# Fitting a minibinder to chorismate mutase

This site on a euryarchaeal chorismate mutase poses a problem of mixed chemistry. Its helices expose greasy side chains among charged ones, beside a partly polar loop, so a binder must cover hydrocarbon without stranding a charge. All structures and binding effects here are computed, not measured, and may be mistaken.

Target sequence: MDRLSRQKLIIRGQRSLIKEEDTPSIDDVREEIKKIDDAIIQLIVERVNLAEKVLKAKKKANLEINDERQSKIVLERVTELANNYNLDEDTIREIFIKLIEMNIQKQYDLLNKIK

Starting binder, 94 residues: MRLTVDELIDSYSIEELLSLARSLSGSFLLEAFRAEDIAEGKSEEVKEKYEEAREKINRFIERKVEEGSFASGSEANEVYLVLFRALAEELERA

Predicted starting complex, target first:
Amino acid sequence: MDRLSRQKLIIRGQRSLIKEEDTPSIDDVREEIKKIDDAIIQLIVERVNLAEKVLKAKKKANLEINDERQSKIVLERVTELANNYNLDEDTIREIFIKLIEMNIQKQYDLLNKIK
Amino acid sequence: MRLTVDELIDSYSIEELLSLARSLSGSFLLEAFRAEDIAEGKSEEVKEKYEEAREKINRFIERKVEEGSFASGSEANEVYLVLFRALAEELERA
Repeated sequence: MDRLSRQKLIIRGQRSLIKEEDTPSIDDVREEIKKIDDAIIQLIVERVNLAEKVLKAKKKANLEINDERQSKIVLERVTELANNYNLDEDTIREIFIKLIEMNIQKQYDLLNKIK
Repeated sequence: MRLTVDELIDSYSIEELLSLARSLSGSFLLEAFRAEDIAEGKSEEVKEKYEEAREKINRFIERKVEEGSFASGSEANEVYLVLFRALAEELERA
């Protein structure tokens, strides 16, 4: 992930040291964001696709599909990671709550189809 | 004045539970965590009521999924929200 701290848009013909070589266009930045968004979605897809393996393992071990204690363990891990990378812990926790709920939803979708 | 988990499970259809869910917002996991946190601040009797209720909620949802009572796992999660919200409120009053 490239970071452009204190970067400014490059302006042709102007004599601003801040604005020359280090400023990408807004279109370039938006394209970088699109690439990152695609990568995020692909990882979410991979995480969701583990729901079938999780469901099968839970059935084998006779475990509940909704395991709140395990969910807490996951959330503690990701909030610690968020802190280590200087991300807002509450925001990251909210994101992963949605990811965990999505996984539980997917396990129930799969269970409903099997009947 | 709020309904208990037992009343919701024993007396409400899935369609009625989903209707209740439409008036709510939030995360069922957050409500489940809130219910656990409330119980942890109270007597051992209340902690035991929390454990029994969470198991009952999970059995109820899993059974209803197996019976085909939900159109999707999204509906199961909506009913989780109703039930854990009610649990948290019930334990607050205990």

Each round mutates the incumbent, the best design so far. Mutated residues are the binder's, and the partners they touch are the target's.

## The target's helix faces and loop

Round 1 puts tryptophan in place of Phe33, which rests on the target's Glu68, Lys72 and Leu75, and arginine in place of Asp37, which pairs with Lys72. The variant is predicted to be strongly affinity-lowering, with no reliable placement on the target. Extra bulk and a positive charge facing lysine are both plausible causes.

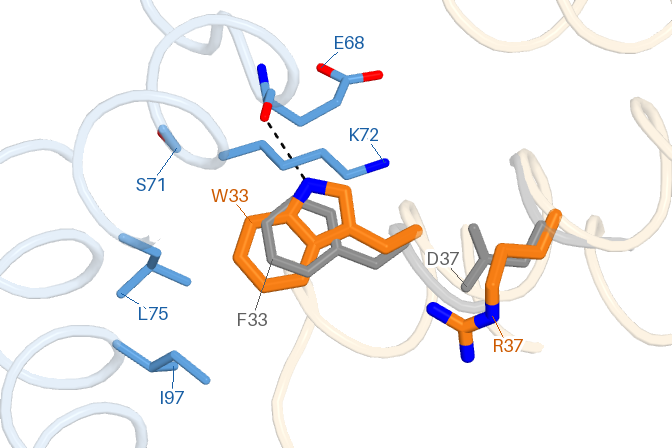
Trp33 and Arg37 near the target's Glu68, Lys72 and Leu75, with old side chains gray, new ones orange and target residues blue. Each close-up shows one of several predicted models, with close polar atoms joined by dashes; the text goes by what most predictions agree on, which may be fewer bonds.

Round 2 puts aspartate in place of Glu51, which has no steady partner, histidine in place of Arg54, which bridges to Glu64 and Glu68, and histidine in place of Gly73, whose backbone bonds to Asp109. The computed effect on binding is a large reduction, and no credible complex forms. Histidine lacks arginine's reach and dependable charge, and may not fit where glycine sat.

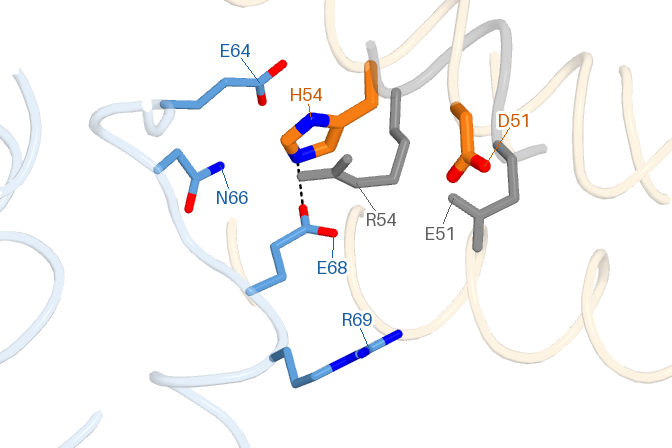
His54 and Asp51 with the target's Glu64, Asn66, Glu68 and Arg69.

Round 3 puts arginine in place of Glu62, phenylalanine in place of Ala76 and leucine in place of Tyr80. All originally touch the target's Tyr108; Glu62 also bonds to the Ile65 backbone, and Tyr80 meets Asn66. The prediction is severe impairment, with the binder's position unresolved. Crowding around Tyr108 or the reversed charge could be responsible.

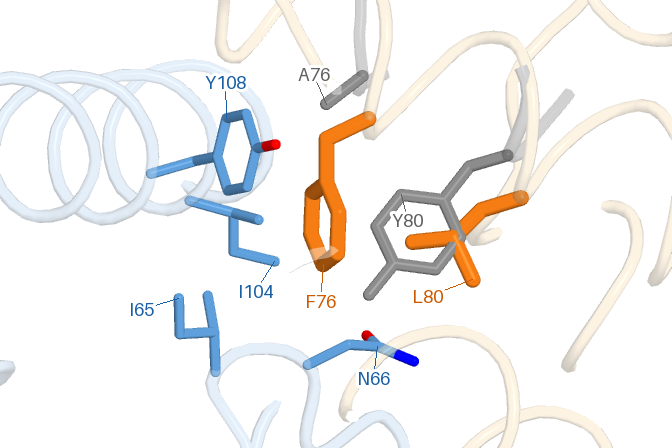
Phe76 and Leu80 with the target's Ile65, Asn66, Ile104 and Tyr108.

Round 4 puts tyrosine in place of Phe33, on the Lys72 patch, and glutamate in place of Ser72, which grazes Asp109. The variant shows a predicted loss in affinity. Tyr33 keeps the packing and adds hydrogen bonds to the Glu68 and Lys72 backbones, while the binder's Val65 leaves Asn112. Those bonds may not repay the cost of taking a hydroxyl out of water, or the new glutamate may repel Asp109.

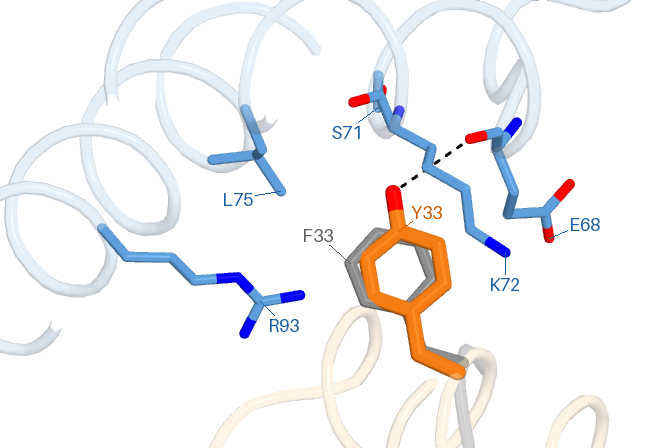
Tyr33 with the target's Glu68, Ser71, Lys72 and Leu75.

## Around the target's Tyr108

Round 5 puts tyrosine in place of Phe28, which lies on Glu101 and Ile104, valine in place of Ile61, on Tyr108, and glycine in place of Tyr80, on Asn66 and Tyr108. It is modelled to perform worse than the incumbent. Val61 keeps its contact, Gly80 has no steady one, and Tyr28 takes over the old partners of Tyr80. The ring seems to fill that hole at the price of abandoning its own site.

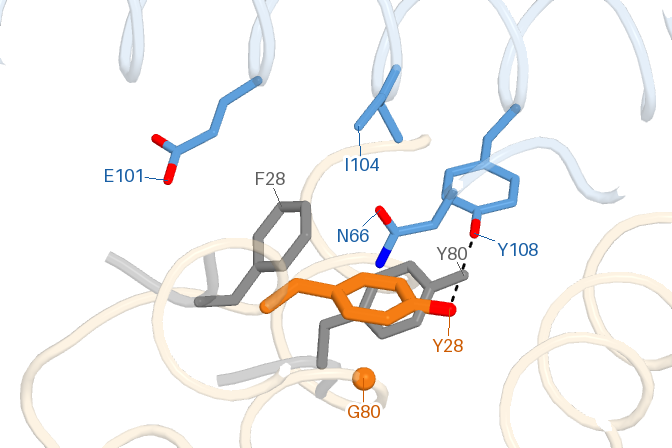
Tyr28 and Gly80 with the target's Asn66, Glu101, Ile104 and Tyr108.

Round 6 puts aspartate in place of Ile61, on Tyr108, tyrosine in place of Val65, on Tyr108, Leu111 and Asn112, and lysine in place of Gly68, which skims Asn112 and Lys115. The variant is predicted to be sharply affinity-lowering and finds no settled orientation. A carboxylate and a large ring probably suit this close, nonpolar packing poorly.

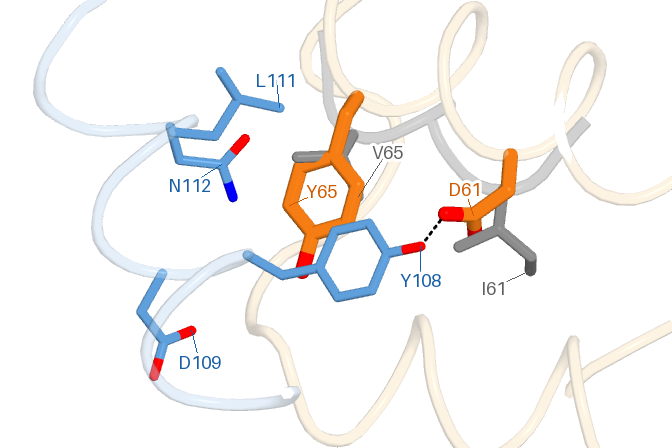
Tyr65 and Asp61 with the target's Tyr108, Leu111 and Asn112.

Round 7 puts lysine in place of Glu66, which brushes Leu111 and Lys115, tyrosine in place of Phe70 and alanine in place of Gly73. The latter residues bond through their backbones to Asn112 and Asp109, respectively. The predicted effect is a steep reduction, without a dependable complex. As in round 2, the glycine is gone, so perhaps this approach leaves no room for a side chain.

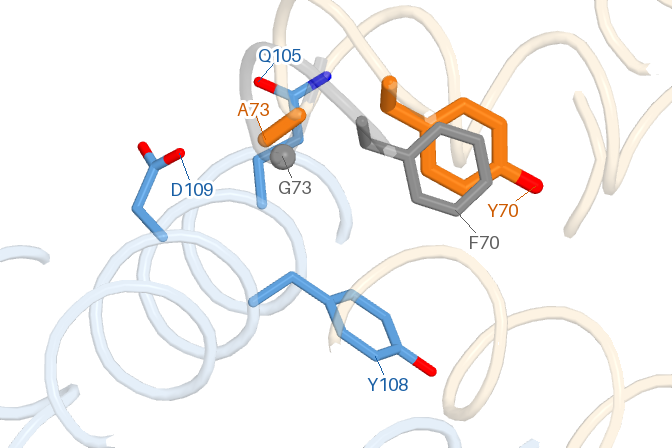
Ala73 and Tyr70 with the target's Gln105, Tyr108 and Asp109.

## The target's Ile65 backbone and the helical rim

Round 8 puts serine in place of Phe33, on Glu68, Lys72 and Leu75, and lysine in place of Glu62, on Ile65 and Tyr108. Major impairment is predicted, and the docking becomes uncertain. Serine cannot cover what a ring covers, and lysine cannot accept a backbone hydrogen bond; either could matter.

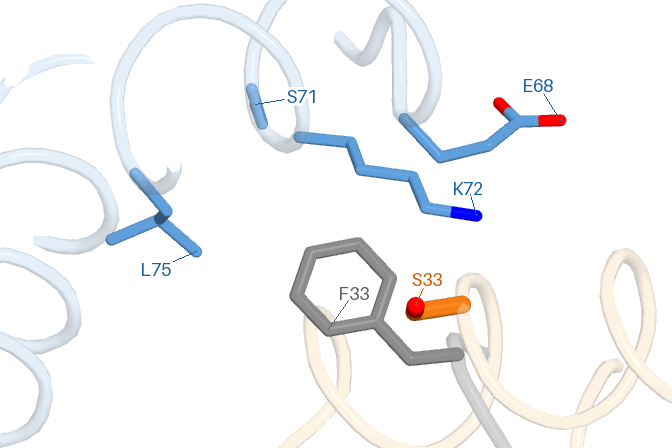
Ser33 with the target's Glu68, Ser71, Lys72 and Leu75.

Round 9 puts methionine in place of Arg54, the partner of Glu64 and Glu68, aspartate in place of Glu62, bonded to Ile65, and tyrosine in place of Phe70, bonded to Asn112. The computed result is a loss in affinity. Met54 only skims Glu68, Asp62 bonds to Tyr108 instead of Ile65, and Tyr70 keeps its backbone bond. The missing polar links are the likely cost.

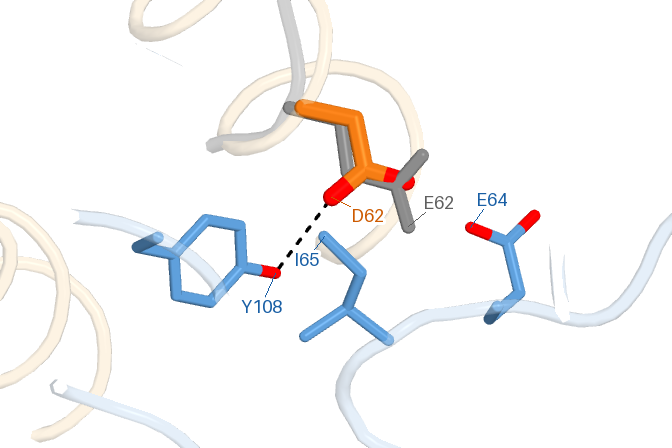
Asp62 with the target's Glu64, Ile65 and Tyr108.

Round 10 again puts aspartate in place of Glu62, the Ile65 partner, with aspartate in place of Ser74, which grazes Gln105. The variant is expected to bind worse than the incumbent. Asp74 packs on Gln105, and Asp62 again turns to Tyr108. Aspartate appears too short to reach the loop backbone, though added negative charge at 74 may also count.

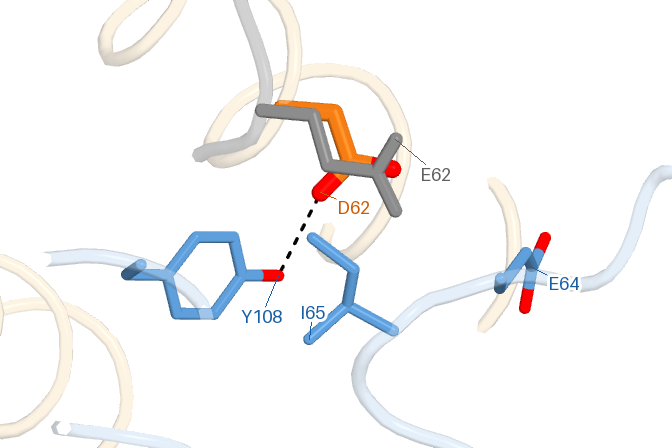
Asp62 beside the target's Glu64, Ile65 and Tyr108.

Round 11 puts leucine in place of Glu66, lightly touching Leu111 and Lys115, and arginine in place of Ser74, lightly touching Gln105. The variant is predicted to be affinity-enhancing and becomes the incumbent. Leu66 settles on Leu111 and Arg74 on Gln105. Leucine against leucine plausibly extends the hydrophobic patch, and arginine may suit the acidic surroundings, but their shares cannot be separated.

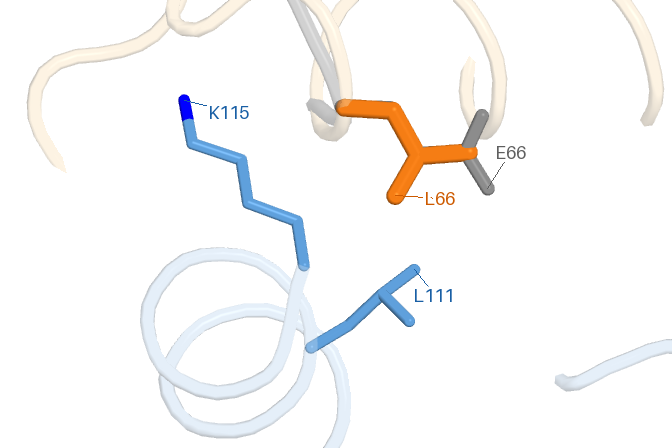
Leu66 with the target's Leu111 and Lys115.

## From the target's Glu101 to its Glu94

Round 12 puts glutamine in place of Phe28, on Glu101 and Ile104, aspartate in place of Glu62, on Ile65 and Tyr108, and arginine in place of Glu67, which has no steady partner. The modelled effect is a large reduction in binding. Gln28 disengages, while Asp62 and Arg67 merely brush Tyr108 and Lys115. The binder's Ser27 also loses Glu101, and its Leu29 loses Ile97 and Ile100, suggesting that the ring at 28 seats this whole segment.

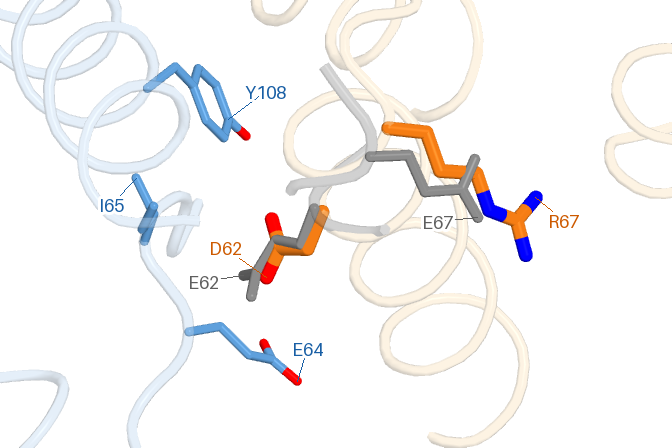
Asp62 and Arg67 with the target's Glu64, Ile65 and Tyr108.

Round 13 puts leucine in place of Phe33, now on Lys72 and Leu75, and asparagine in place of Arg74, on Gln105. The prediction is probable impairment. Leu33 keeps Lys72 but misses Leu75, Asn74 hardly reaches Gln105, and the binder's Asp37 replaces its Glu36 as the Lys72 salt-bridge partner. Both substitutes seem to lack reach.

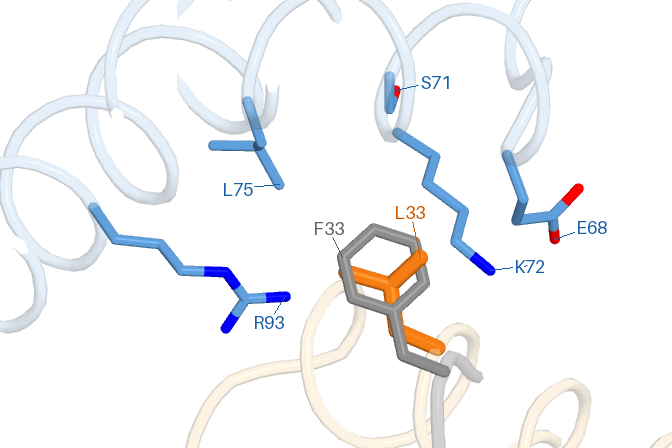
Leu33 with the target's Glu68, Ser71, Lys72 and Leu75.

Round 14 puts lysine in place of Leu20, lysine in place of Leu30 and alanine in place of Ser69. Only Leu30 has a steady partner, Ile97. The variant shows a computed gain in affinity, and all its mutations are carried forward. Lys30 still lies along Ile97 and adds a salt bridge to Glu94. A hydrocarbon stem with a charged tip suits this boundary and is the likeliest explanation, since the other positions remain out of contact.

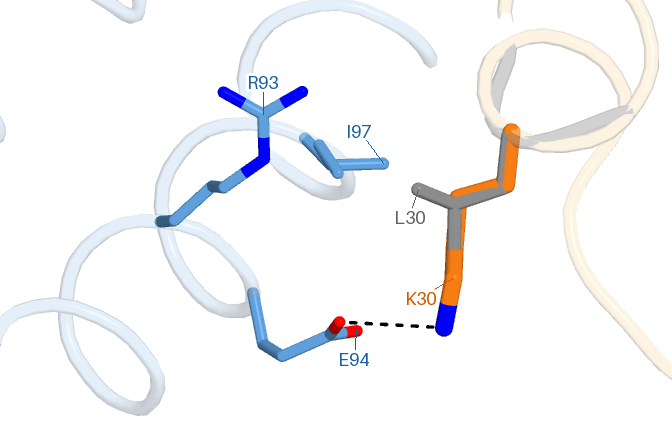
Lys30 with the target's Arg93, Glu94 and Ile97.

## Between the target's Asn66 and Tyr108

Round 15 puts asparagine in place of Asp6, which has no steady partner, valine in place of Ile61, on Tyr108, and leucine in place of Tyr80, which packs on Asn66 and Tyr108 and hydrogen-bonds to the latter. The variant is predicted to perform better than the incumbent and replaces it. Asn6 stays out of contact, and Val61 and Leu80 keep the packing without that bond. The binder's Asn58 gains contacts with Asn66 and Glu68, although its Val65 stops packing on Asn112. Smaller side chains may allow closer seating. Leu80 and Val61 appeared in rounds 3 and 5, so their value seems to depend on their company.

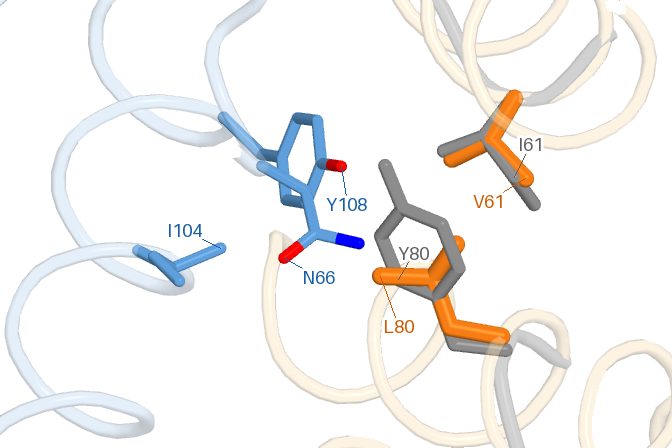
Leu80 and Val61 with the target's Asn66, Ile104 and Tyr108.

Round 16 puts arginine in place of Lys30, on Glu94 and Ile97, serine in place of Glu62, on Ile65, and glutamate in place of Arg74, by now only brushing Gln105. The variant is modelled as affinity-lowering. Arg30 and Glu74 preserve the old contacts, but Ser62 bonds to Glu64 instead of Ile65, and the binder's Arg54 and Asn58 lose their bonds to Glu64. A shifted grip on the loop is a plausible cause, as is the charge reversal at 74.

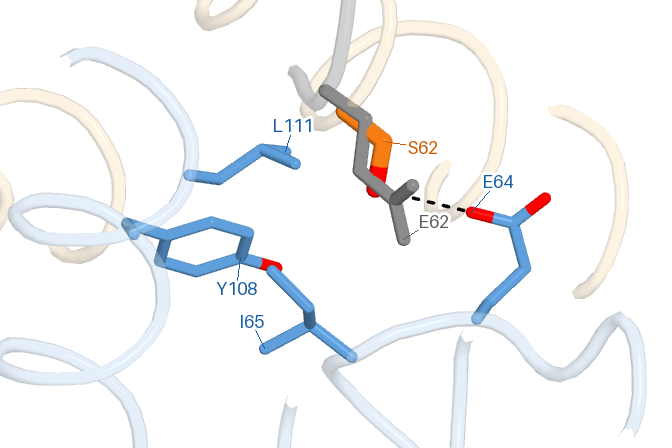
Ser62 with the target's Glu64, Ile65, Tyr108 and Leu111.

Round 17 puts tyrosine in place of Ala32, which skims Glu68, and isoleucine in place of Asn77, which bonds to the Glu101 backbone and touches Gln105. The expected effect on binding is a large reduction. Tyr32 packs on Glu68, and Ile77 on Ile104, Gln105 and Tyr108. The extra packing apparently cannot offset the lost Asn77 bond and the broken links from the binder's Arg54 to Glu64 and its Asn58 to the Asn66 backbone.

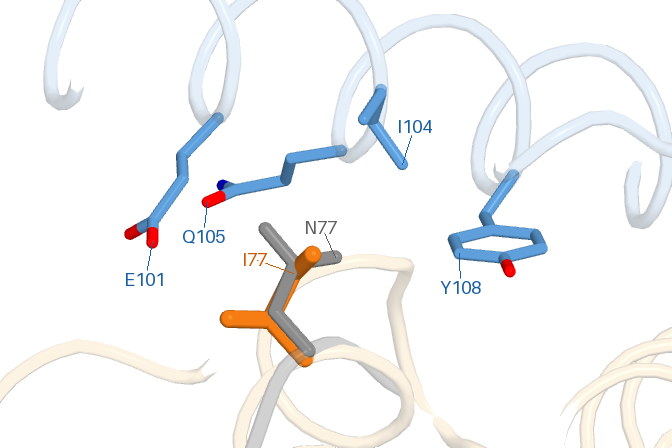
Ile77 with the target's Glu101, Ile104, Gln105 and Tyr108.

Round 18 puts aspartate in place of Phe28, on Glu101 and Ile104, tryptophan in place of Phe33, on the Lys72 patch, and phenylalanine in place of Asn58, which hydrogen-bonds to Glu64, Asn66 and Glu68. Severe impairment is predicted. Trp33 extends to Ile97 and bonds to the Glu68 backbone, but Asp28 sits near the like-charged Glu94, and Phe58 packs without hydrogen bonding. Those costs probably swamp anything the larger ring offers.

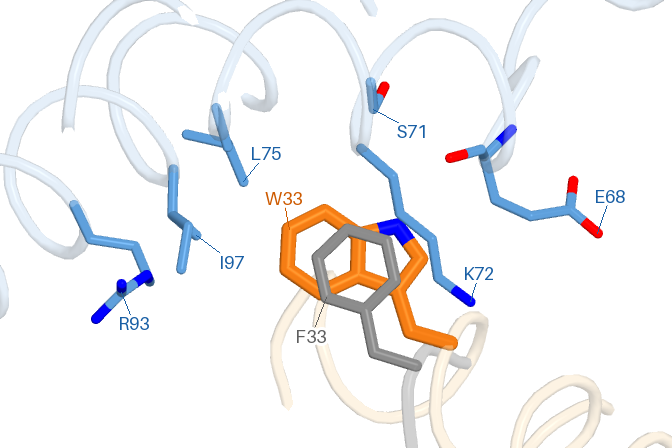
Trp33 with the target's Glu68, Lys72, Leu75 and Ile97.

## What the target wants

The best design comes from round 15 and is predicted to bind far better than the start. It carries Asn6, Lys20, Lys30, Val61, Leu66, Ala69, Arg74 and Leu80.

Final sequence: MRLTVNELIDSYSIEELLSKARSLSGSFLKEAFRAEDIAEGKSEEVKEKYEEAREKINRFVERKVLEGAFASGREANEVLLVLFRALAEELERA

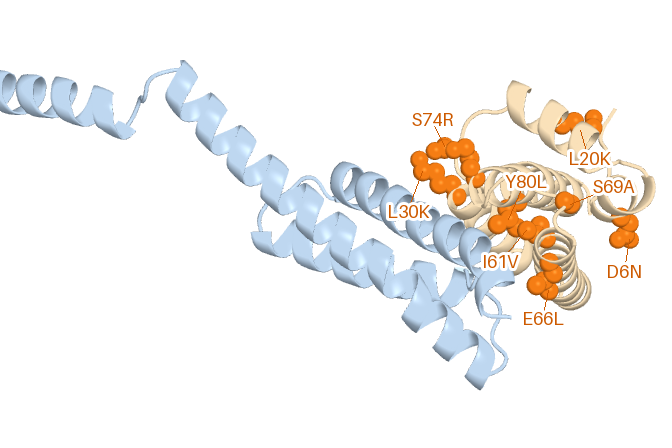
The final complex, with the target pale blue, the binder pale orange and side chains that differ from the start as orange spheres.

The predictions favor binder phenylalanines at 28, on the target's Glu101 and Ile104, and at 33, across Lys72 and Leu75, with Leu29 on Ile100. Around the target's Tyr108 and Leu111, they favor modest nonpolar side chains: Val61, Val65, Leu66, Ala76 and Leu80, with Gly73 kept at the close approach to Asp109.

The favored polar contacts depend on reach and placement. The binder's Arg54, Asn58 and Glu62 hold the target's loop and adjoining Glu68, its Asn77 bonds to the Glu101 backbone, and its Lys30 and Glu36 pair with Glu94 and Lys72.

Since mutations always came in groups, advice on single positions remains inference. Still, the predictions argue against replacing either phenylalanine, shortening Glu62 or reversing its charge, putting bulk or charge against the target's Tyr108, and trading well-placed hydrogen bonds for more packing.